The surface that this nanobody covers on phosphoribosyl-AMP cyclohydrolase from Thermodesulfobacteriaceae comprises the end of a helix, a nearby strand and the loops around them. It mixes leucine, valine, isoleucine and tyrosine side chains with charged and polar groups. All structures and outcomes described here are computed predictions, and none was measured in an experiment.

Target sequence: MTYSPNFEKGNGLVPAIIQDYQTGKILMLGFLNKLAWEKTLETGLVHFYSRTRDKLWLKGETSGHYLVLKEIYVDCDEDTLLFKVEPKGPVCHEGYMSCFYRKLENGKLKIVEKKLYHPEEVYGKA

Starting nanobody sequence: QVQLVESGGGLVQAEGSLRLSCLVSGDVYTLYGMGWYRQAPGKQREFVARIIFGDIIEYADSVRGRFTISKDNSKKTLYLQMGSLQPEDTAVYYCRLRIPGDYWGQGTQVTVSS

In silico complex, binder last:
Amino acid sequence: MTYSPNFEKGNGLVPAIIQDYQTGKILMLGFLNKLAWEKTLETGLVHFYSRTRDKLWLKGETSGHYLVLKEIYVDCDEDTLLFKVEPKGPVCHEGYMSCFYRKLENGKLKIVEKKLYHPEEVYGKA
Amino acid sequence: QVQLVESGGGLVQAEGSLRLSCLVSGDVYTLYGMGWYRQAPGKQREFVARIIFGDIIEYADSVRGRFTISKDNSKKTLYLQMGSLQPEDTAVYYCRLRIPGDYWGQGTQVTVSS
């Protein structure tokens, strides 16, 4: 009934680029399996699939920094998604708004974003 | 905190109509994934209808064509318009917000007399 991207082409996974709906900032990339896709559509909140843990996770389930879905775009091969979202807080679990907080300059990684929170304060000690 | 309050239930004759409302209060991110469920005496709670992203609507087969779900984002309210009611539609009707928490209303009784 509902459209579905080509999970078979990607061995059960489709990547999604996450973009701030208001600012246009690229926030992260994550992977969805079919269940994550279905839960994302069902709830309007972005869900991902973790290959290392073989499990669904709701982005922001621990931090409260959910990604509220606004628009979905699909690439020409139907194997890559773009989610435009309203983030409910900093997206990167390292404490930055974006997971792309380091720029490669002169062969080295340079932090180019402001740290907005300490992960220990949100996720606790592990 | 999220609270869900159903209203609009009552006693109605067969073939009649009712409109249920579910007012959502608290920190709610989206009305998508909200839905209606019902529980008749001695039966398990069953799915009735829900709205998912893109305003796509899913109905249980038993109510398709007779019930209409809708929402009003500005009023934070979910509706269920029930038409052509039959005695087997008698149940307590609950609204639900599944994620990020799993919230249920207290329910509203619908009784359809023959």

Residues are numbered sequentially along each chain, not by an antibody scheme. In the starting model, the binder's CDR1 rests on the target's loops and strand, and its Gly33 forms a backbone hydrogen bond with the target's Glu42. That glutamate also makes salt bridges with Arg50 of CDR2 and Arg98 of CDR3. Each mutant is built on the best design so far, the incumbent, and compared with it. All changes are in the binder.

The first mutant, p.Gly33Arg + p.Ile52Phe + p.Ile99Tyr, underperforms the starting design in silico by a wide margin. Originally, Gly33 and Ile52 both meet the target's Glu42, while Ile99 lies against its Thr43 and Leu58. With larger side chains at all three positions, the binder has no reliable predicted placement, and the loss cannot be assigned to any one change.

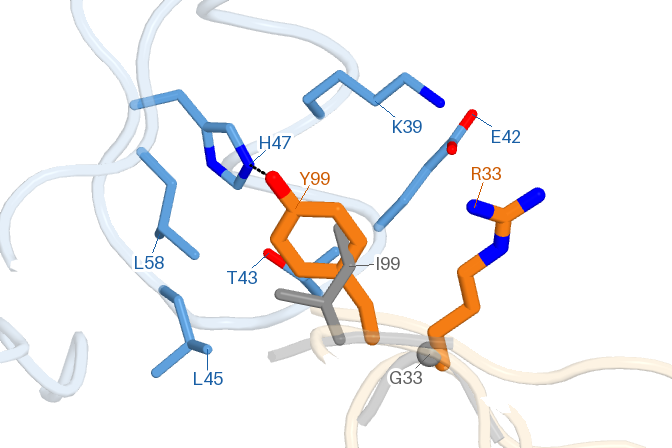
Changes p.Ile99Tyr and p.Gly33Arg near target Glu42, Thr43 and Leu58, with old side chains in gray, new ones in orange and target residues in blue. These views use one predicted model apiece and draw its polar contacts as dashes; only those that persist from model to model count as bonds in the text.

On its own, p.Gly33Arg also underperforms heavily in silico. An arginine might seem a natural partner for the target's Glu42, but Gly33 binds that residue backbone to backbone, and the mutant yields no dependable model of the complex. So close an approach probably leaves little room for a side chain.

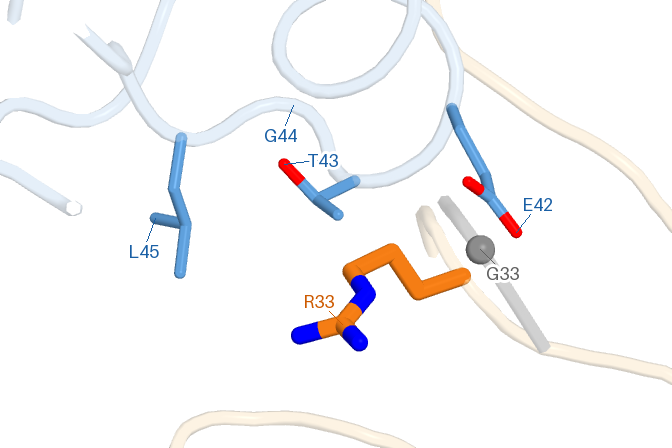
Change p.Gly33Arg beside target Glu42, Thr43, Gly44 and Leu45.

With p.Tyr32Asn, the design underperforms in silico. The CDR1 tyrosine lies against the target's Gly44, whereas asparagine only grazes Glu42, Thr43 and Gly44. A glycine leaves the target backbone exposed, and a broad ring plausibly covers it better than a short amide.

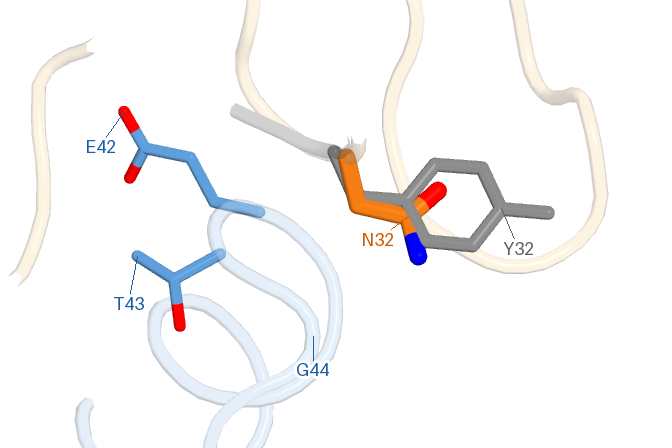
Change p.Tyr32Asn opposite target Glu42, Thr43 and Gly44.

The CDR2 mutant p.Phe53Val strongly underperforms in silico. Phe53 nestles among the target's Leu41, Leu69, Lys70 and Ile72, and its backbone hydrogen-bonds to that of Leu41. Valine is also hydrophobic, but is probably too short to span this patch, and the binder's position becomes uncertain.

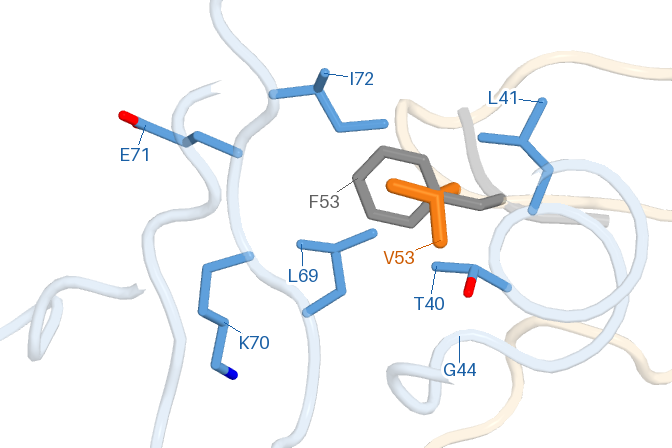
Change p.Phe53Val among target Leu41, Leu69, Lys70 and Ile72.

Combining p.Gly33Arg + p.Ile52Val + p.Phe53Trp gives a mutant that underperforms severely in silico. The changes replace two residues touching the target's Glu42 and enlarge the ring beside its Leu41, and no convincing complex emerges. Since Arg33 is damaging by itself, this says little about the valine or the tryptophan.

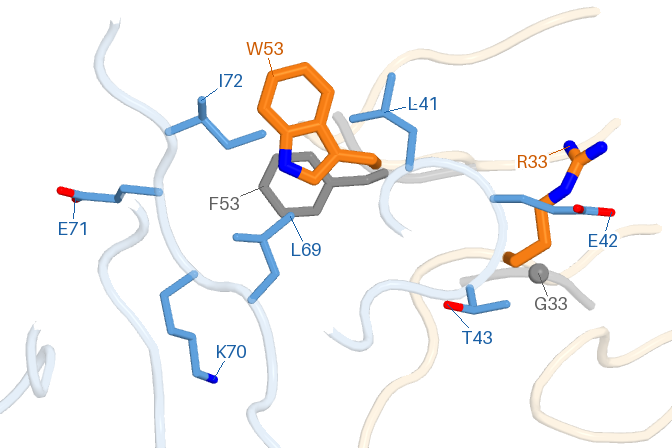
Changes p.Phe53Trp and p.Gly33Arg near target Leu41, Glu42, Leu69 and Ile72.

The mutant p.Gly33Pro underperforms by a large margin in silico, and its binding mode is unresolved. Proline lacks an amide hydrogen and restricts the backbone, either of which could upset the bond that glycine makes to the target's Glu42. Like arginine, it also adds bulk where there was none.

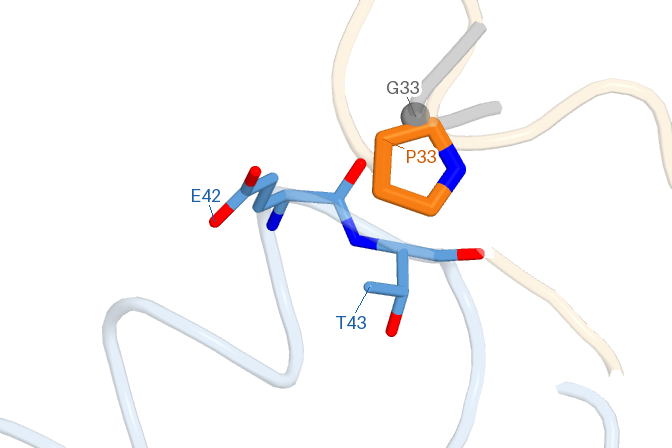
Change p.Gly33Pro, overlaid on the earlier design's pose, with target Glu42 and Thr43.

In silico, p.Phe53His greatly underperforms the incumbent. Histidine retains a flat ring, but a smaller and more polar one, and the model no longer places the binder with confidence. Taken with valine, this suggests that the patch around the target's Leu41, Leu69 and Ile72 needs both reach and hydrophobicity.

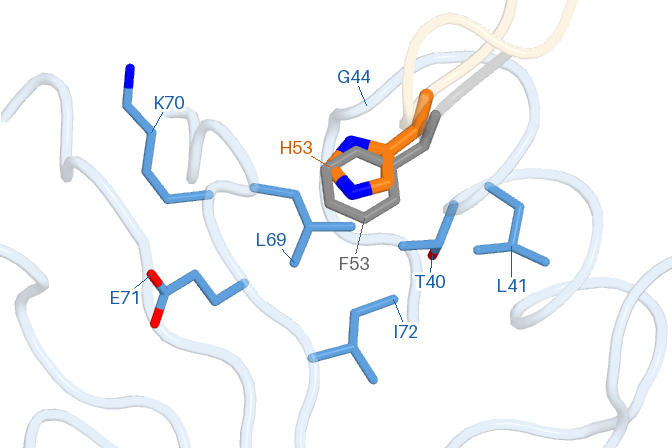
Change p.Phe53His facing target Leu41, Leu69, Lys70 and Ile72.

Three CDR2 changes, p.Ile51Asn + p.Phe53Tyr + p.Ile56Trp, together underperform sharply in silico. Beforehand, Ile51 only skims the target's Glu42 and Ile56 its Thr2; afterwards, no trustworthy arrangement is found. The tyrosine's hydroxyl may suit the hydrophobic patch poorly, but either accompanying change could equally disturb the loop.

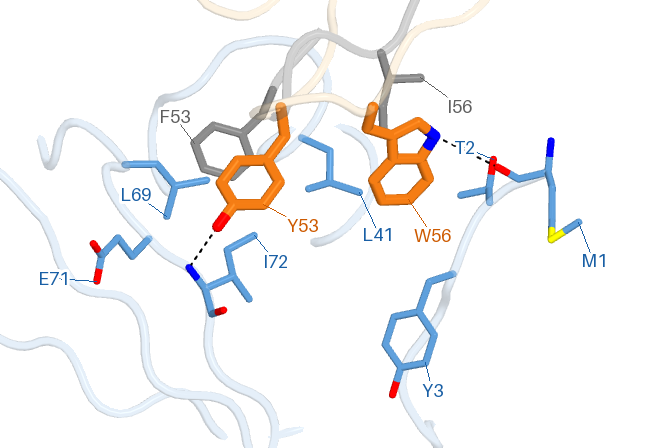
Changes p.Phe53Tyr and p.Ile56Trp with target Thr2, Leu41, Leu69 and Ile72.

The mutant p.Tyr29Phe + p.Tyr32Asn + p.Phe53Leu likewise underperforms heavily in silico. It alters the residue lying on the target's Tyr66, Val68 and Lys88, and removes the rings that cover Gly44 and the Leu41 patch. No secure complex is predicted. Asn32 alone costs less, so the other changes probably add to the loss, in unknown shares.

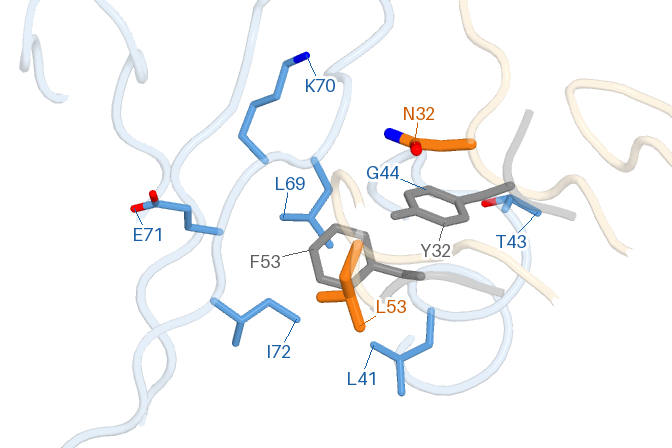
Changes p.Phe53Leu and p.Tyr32Asn near target Leu41, Gly44, Leu69 and Ile72.

The single change p.Tyr29Lys markedly underperforms in silico, leaving the binder without a well-defined position. Tyr29 offers an aromatic face to the target's Tyr66, Val68 and Lys88. Lysine gives up that face and would bring a positive charge near Lys88, and both effects may contribute.

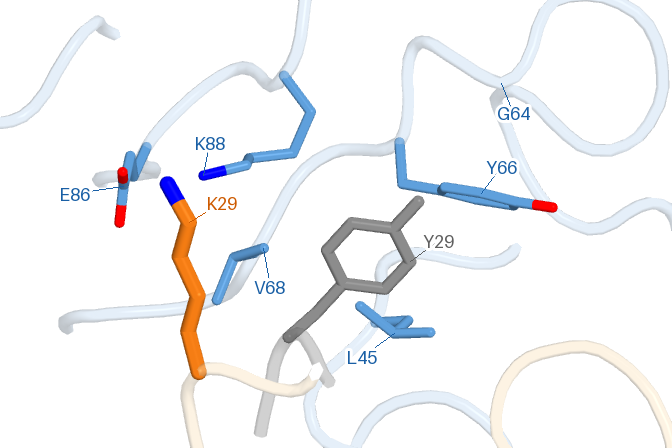
Change p.Tyr29Lys, superposed on the earlier design's pose, with target Tyr66, Val68 and Lys88.

The CDR3 mutant p.Arg98Pro outperforms the incumbent in silico. Arg98 forms a salt bridge with the target's Glu42 but also sits near the like charge of Lys39, while proline makes no persistent contact. Relief of that repulsion, or a stiffer loop, may outweigh the lost salt bridge. This mutant becomes the incumbent.

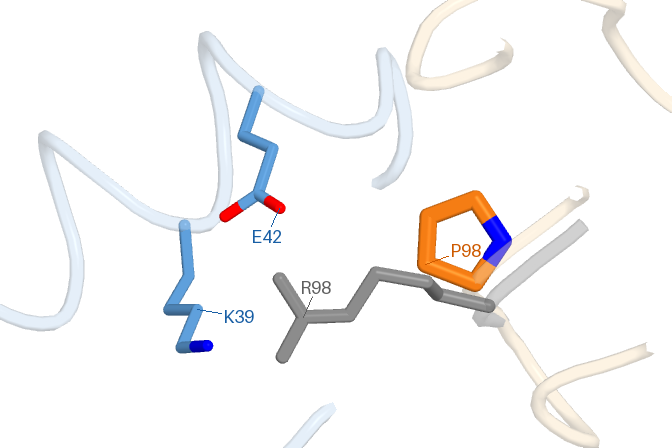
Change p.Arg98Pro beside target Lys39 and Glu42.

Built on that design, p.Gly54Ala + p.Ile99Asp + p.Pro100Ala outperforms it in silico. Position 54 has no lasting target contact before or after. Asp99 trades isoleucine's packing against the target's Thr43 and Leu58 for light contact with Thr43 and Leu45, and Ala100 meets Tyr66 as proline did. Elsewhere, the binder's Arg96 gains a salt bridge to Glu42 and its Ile52 gains contact with Leu41, while Phe53 loses contact with Gly44. The benefit may come from this resettling of the loops, though no single change can be credited. All three are carried forward with Pro98.

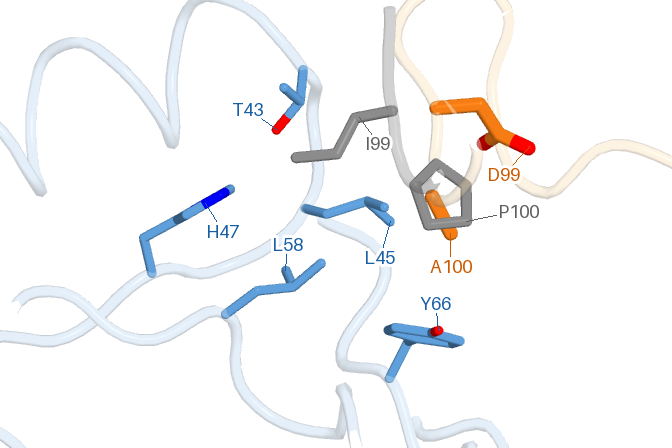
Changes p.Ile99Asp and p.Pro100Ala near target Thr43, Leu45, Leu58 and Tyr66.

Against the new incumbent, p.Tyr32Pro underperforms substantially in silico. Like asparagine, proline exchanges firm contact with the target's Gly44 for glancing contact with Glu42, Thr43 and Gly44. Both results point to the value of the aromatic ring, and proline may additionally distort the backbone next to the binder's Gly33.

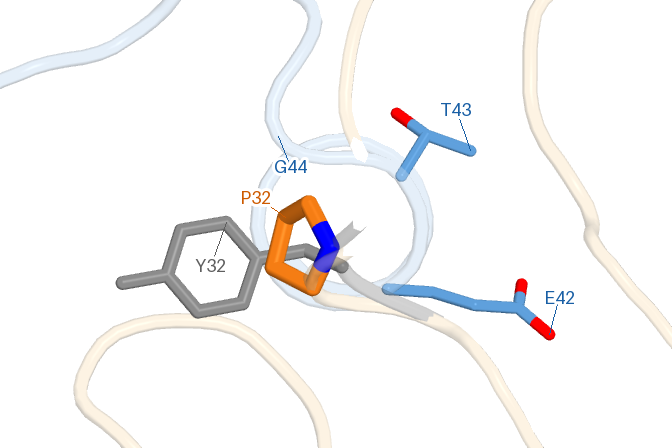
Change p.Tyr32Pro opposite target Glu42, Thr43 and Gly44.

The mutant p.Arg50Val underperforms in silico. Arg50 both leans on the target's Glu42 and pairs with its charge; valine keeps no consistent contact, and the binder's Tyr32 also slips off Gly44. Unlike the salt bridge from position 98, this one appears worth keeping, perhaps because it also steadies the neighbouring contacts.

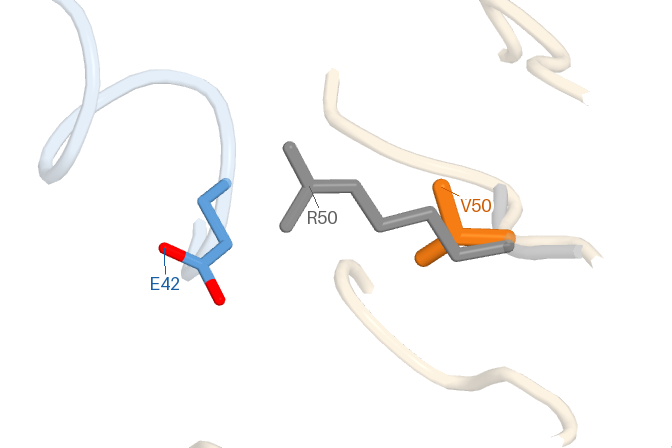
Change p.Arg50Val with target Glu42.

With p.Gly33Ser, the design underperforms by a wide margin in silico. In place of glycine's backbone bond to the target's Glu42, serine hydrogen-bonds to the backbone of Leu41 and Glu42 and touches Thr43. However, the binder's Thr30 loses contact with Leu45, Tyr32 with Gly44, and Arg50 no longer lies snugly against Glu42. Even a small side chain seems to displace its neighbours, consistent with the arginine and proline results.

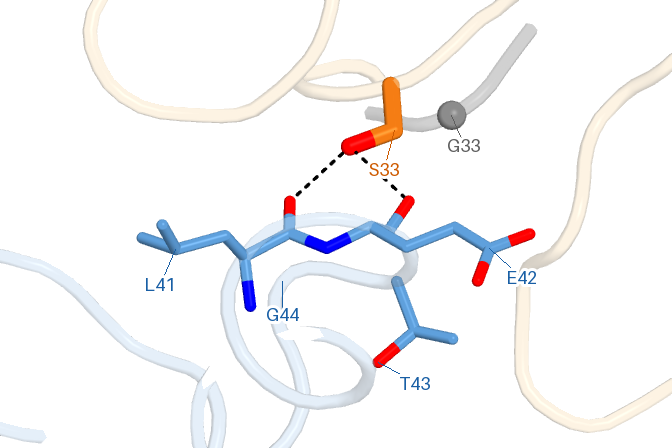
Change p.Gly33Ser beside target Leu41, Glu42, Thr43 and Gly44.

The mutant p.Tyr32Arg + p.Glu58Tyr + p.Arg96Ser strongly underperforms in silico and cannot be placed reliably on the target. It removes the ring over the target's Gly44 and the Arg96 salt bridge to Glu42, and replaces the binder's Glu58, which only brushes Thr2. The first two losses are the likelier causes, but they are not separated here.

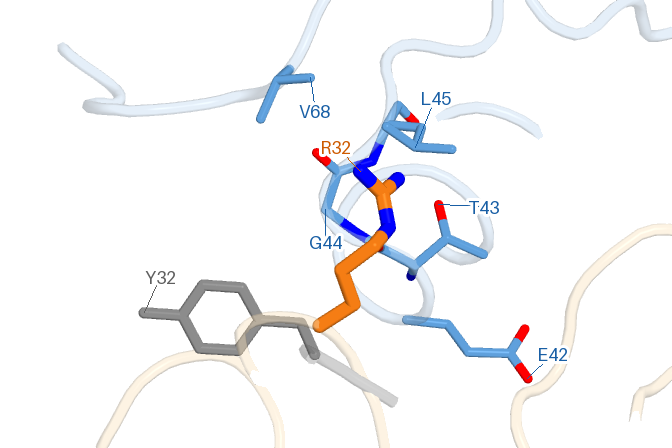
Change p.Tyr32Arg, overlaid on the earlier design's pose, with target Glu42, Thr43, Gly44 and Leu45.

In silico, p.Thr30Ser + p.Phe53Asp + p.Pro98Leu underperforms severely, with no credible binding mode. In the incumbent, Thr30 contacts the target's Gly44 and Leu45, Phe53 covers the Leu41 patch, and Pro98 lies at the fringe of Glu42 and Thr43. Placing a carboxylate against hydrophobic side chains is a plausible cause, in line with the other Phe53 mutants, although the companion changes may contribute.

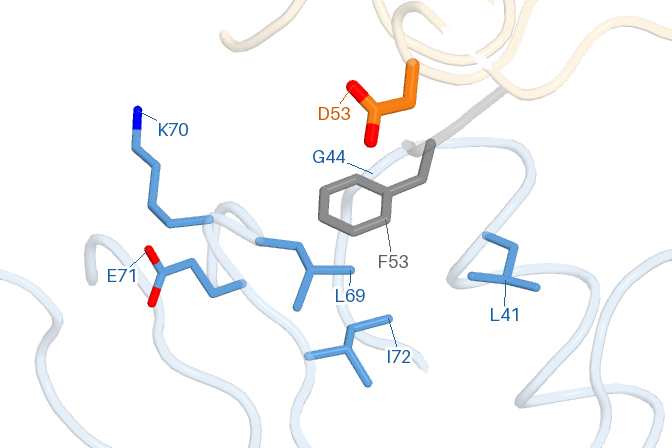
Change p.Phe53Asp, superposed on the earlier design's pose, with target Leu41, Leu69, Lys70 and Ile72.

The best design overall is therefore p.Gly54Ala + p.Arg98Pro + p.Ile99Asp + p.Pro100Ala. It greatly outperforms the starting nanobody in silico, and its interface is predicted with confidence.

Final nanobody sequence: QVQLVESGGGLVQAEGSLRLSCLVSGDVYTLYGMGWYRQAPGKQREFVARIIFADIIEYADSVRGRFTISKDNSKKTLYLQMGSLQPEDTAVYYCRLPDAGDYWGQGTQVTVSS

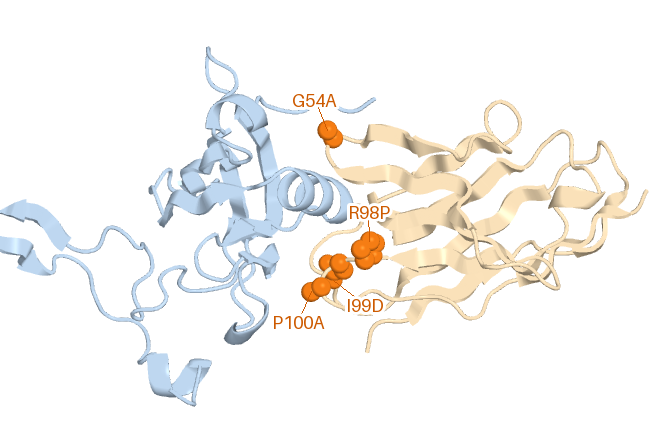
The final complex, with the target in pale blue, the binder in pale orange and side chains that differ from the start as orange spheres.

On this target, the predictions favor a binder that lies close against the helix end at Leu41 and Glu42, with backbone hydrogen bonds from its positions 53 and 33. Position 33 is best left as glycine, since arginine, proline and even serine are costly. Position 53 calls for a large nonpolar ring, here phenylalanine, against the target's Leu41, Leu69, Lys70 and Ile72. Tyrosines are preferred at 29, facing Tyr66, Val68 and Lys88, and at 32, covering Gly44. Thr30, Ile52 and Ala100 of the binder complete the packing, though their individual contributions are untested.

The target's Glu42 is best served in these models by arginine at binder position 50, joined in the final design by Arg96. CDR3 positions 98 to 100 accept change, and proline is favored over arginine at 98. The predictions argue against shrinking the aromatic contacts or making them more polar, against positive charge close to the target's Lys39 or Lys88, and against adding a hydrogen bond at the expense of the packing around it.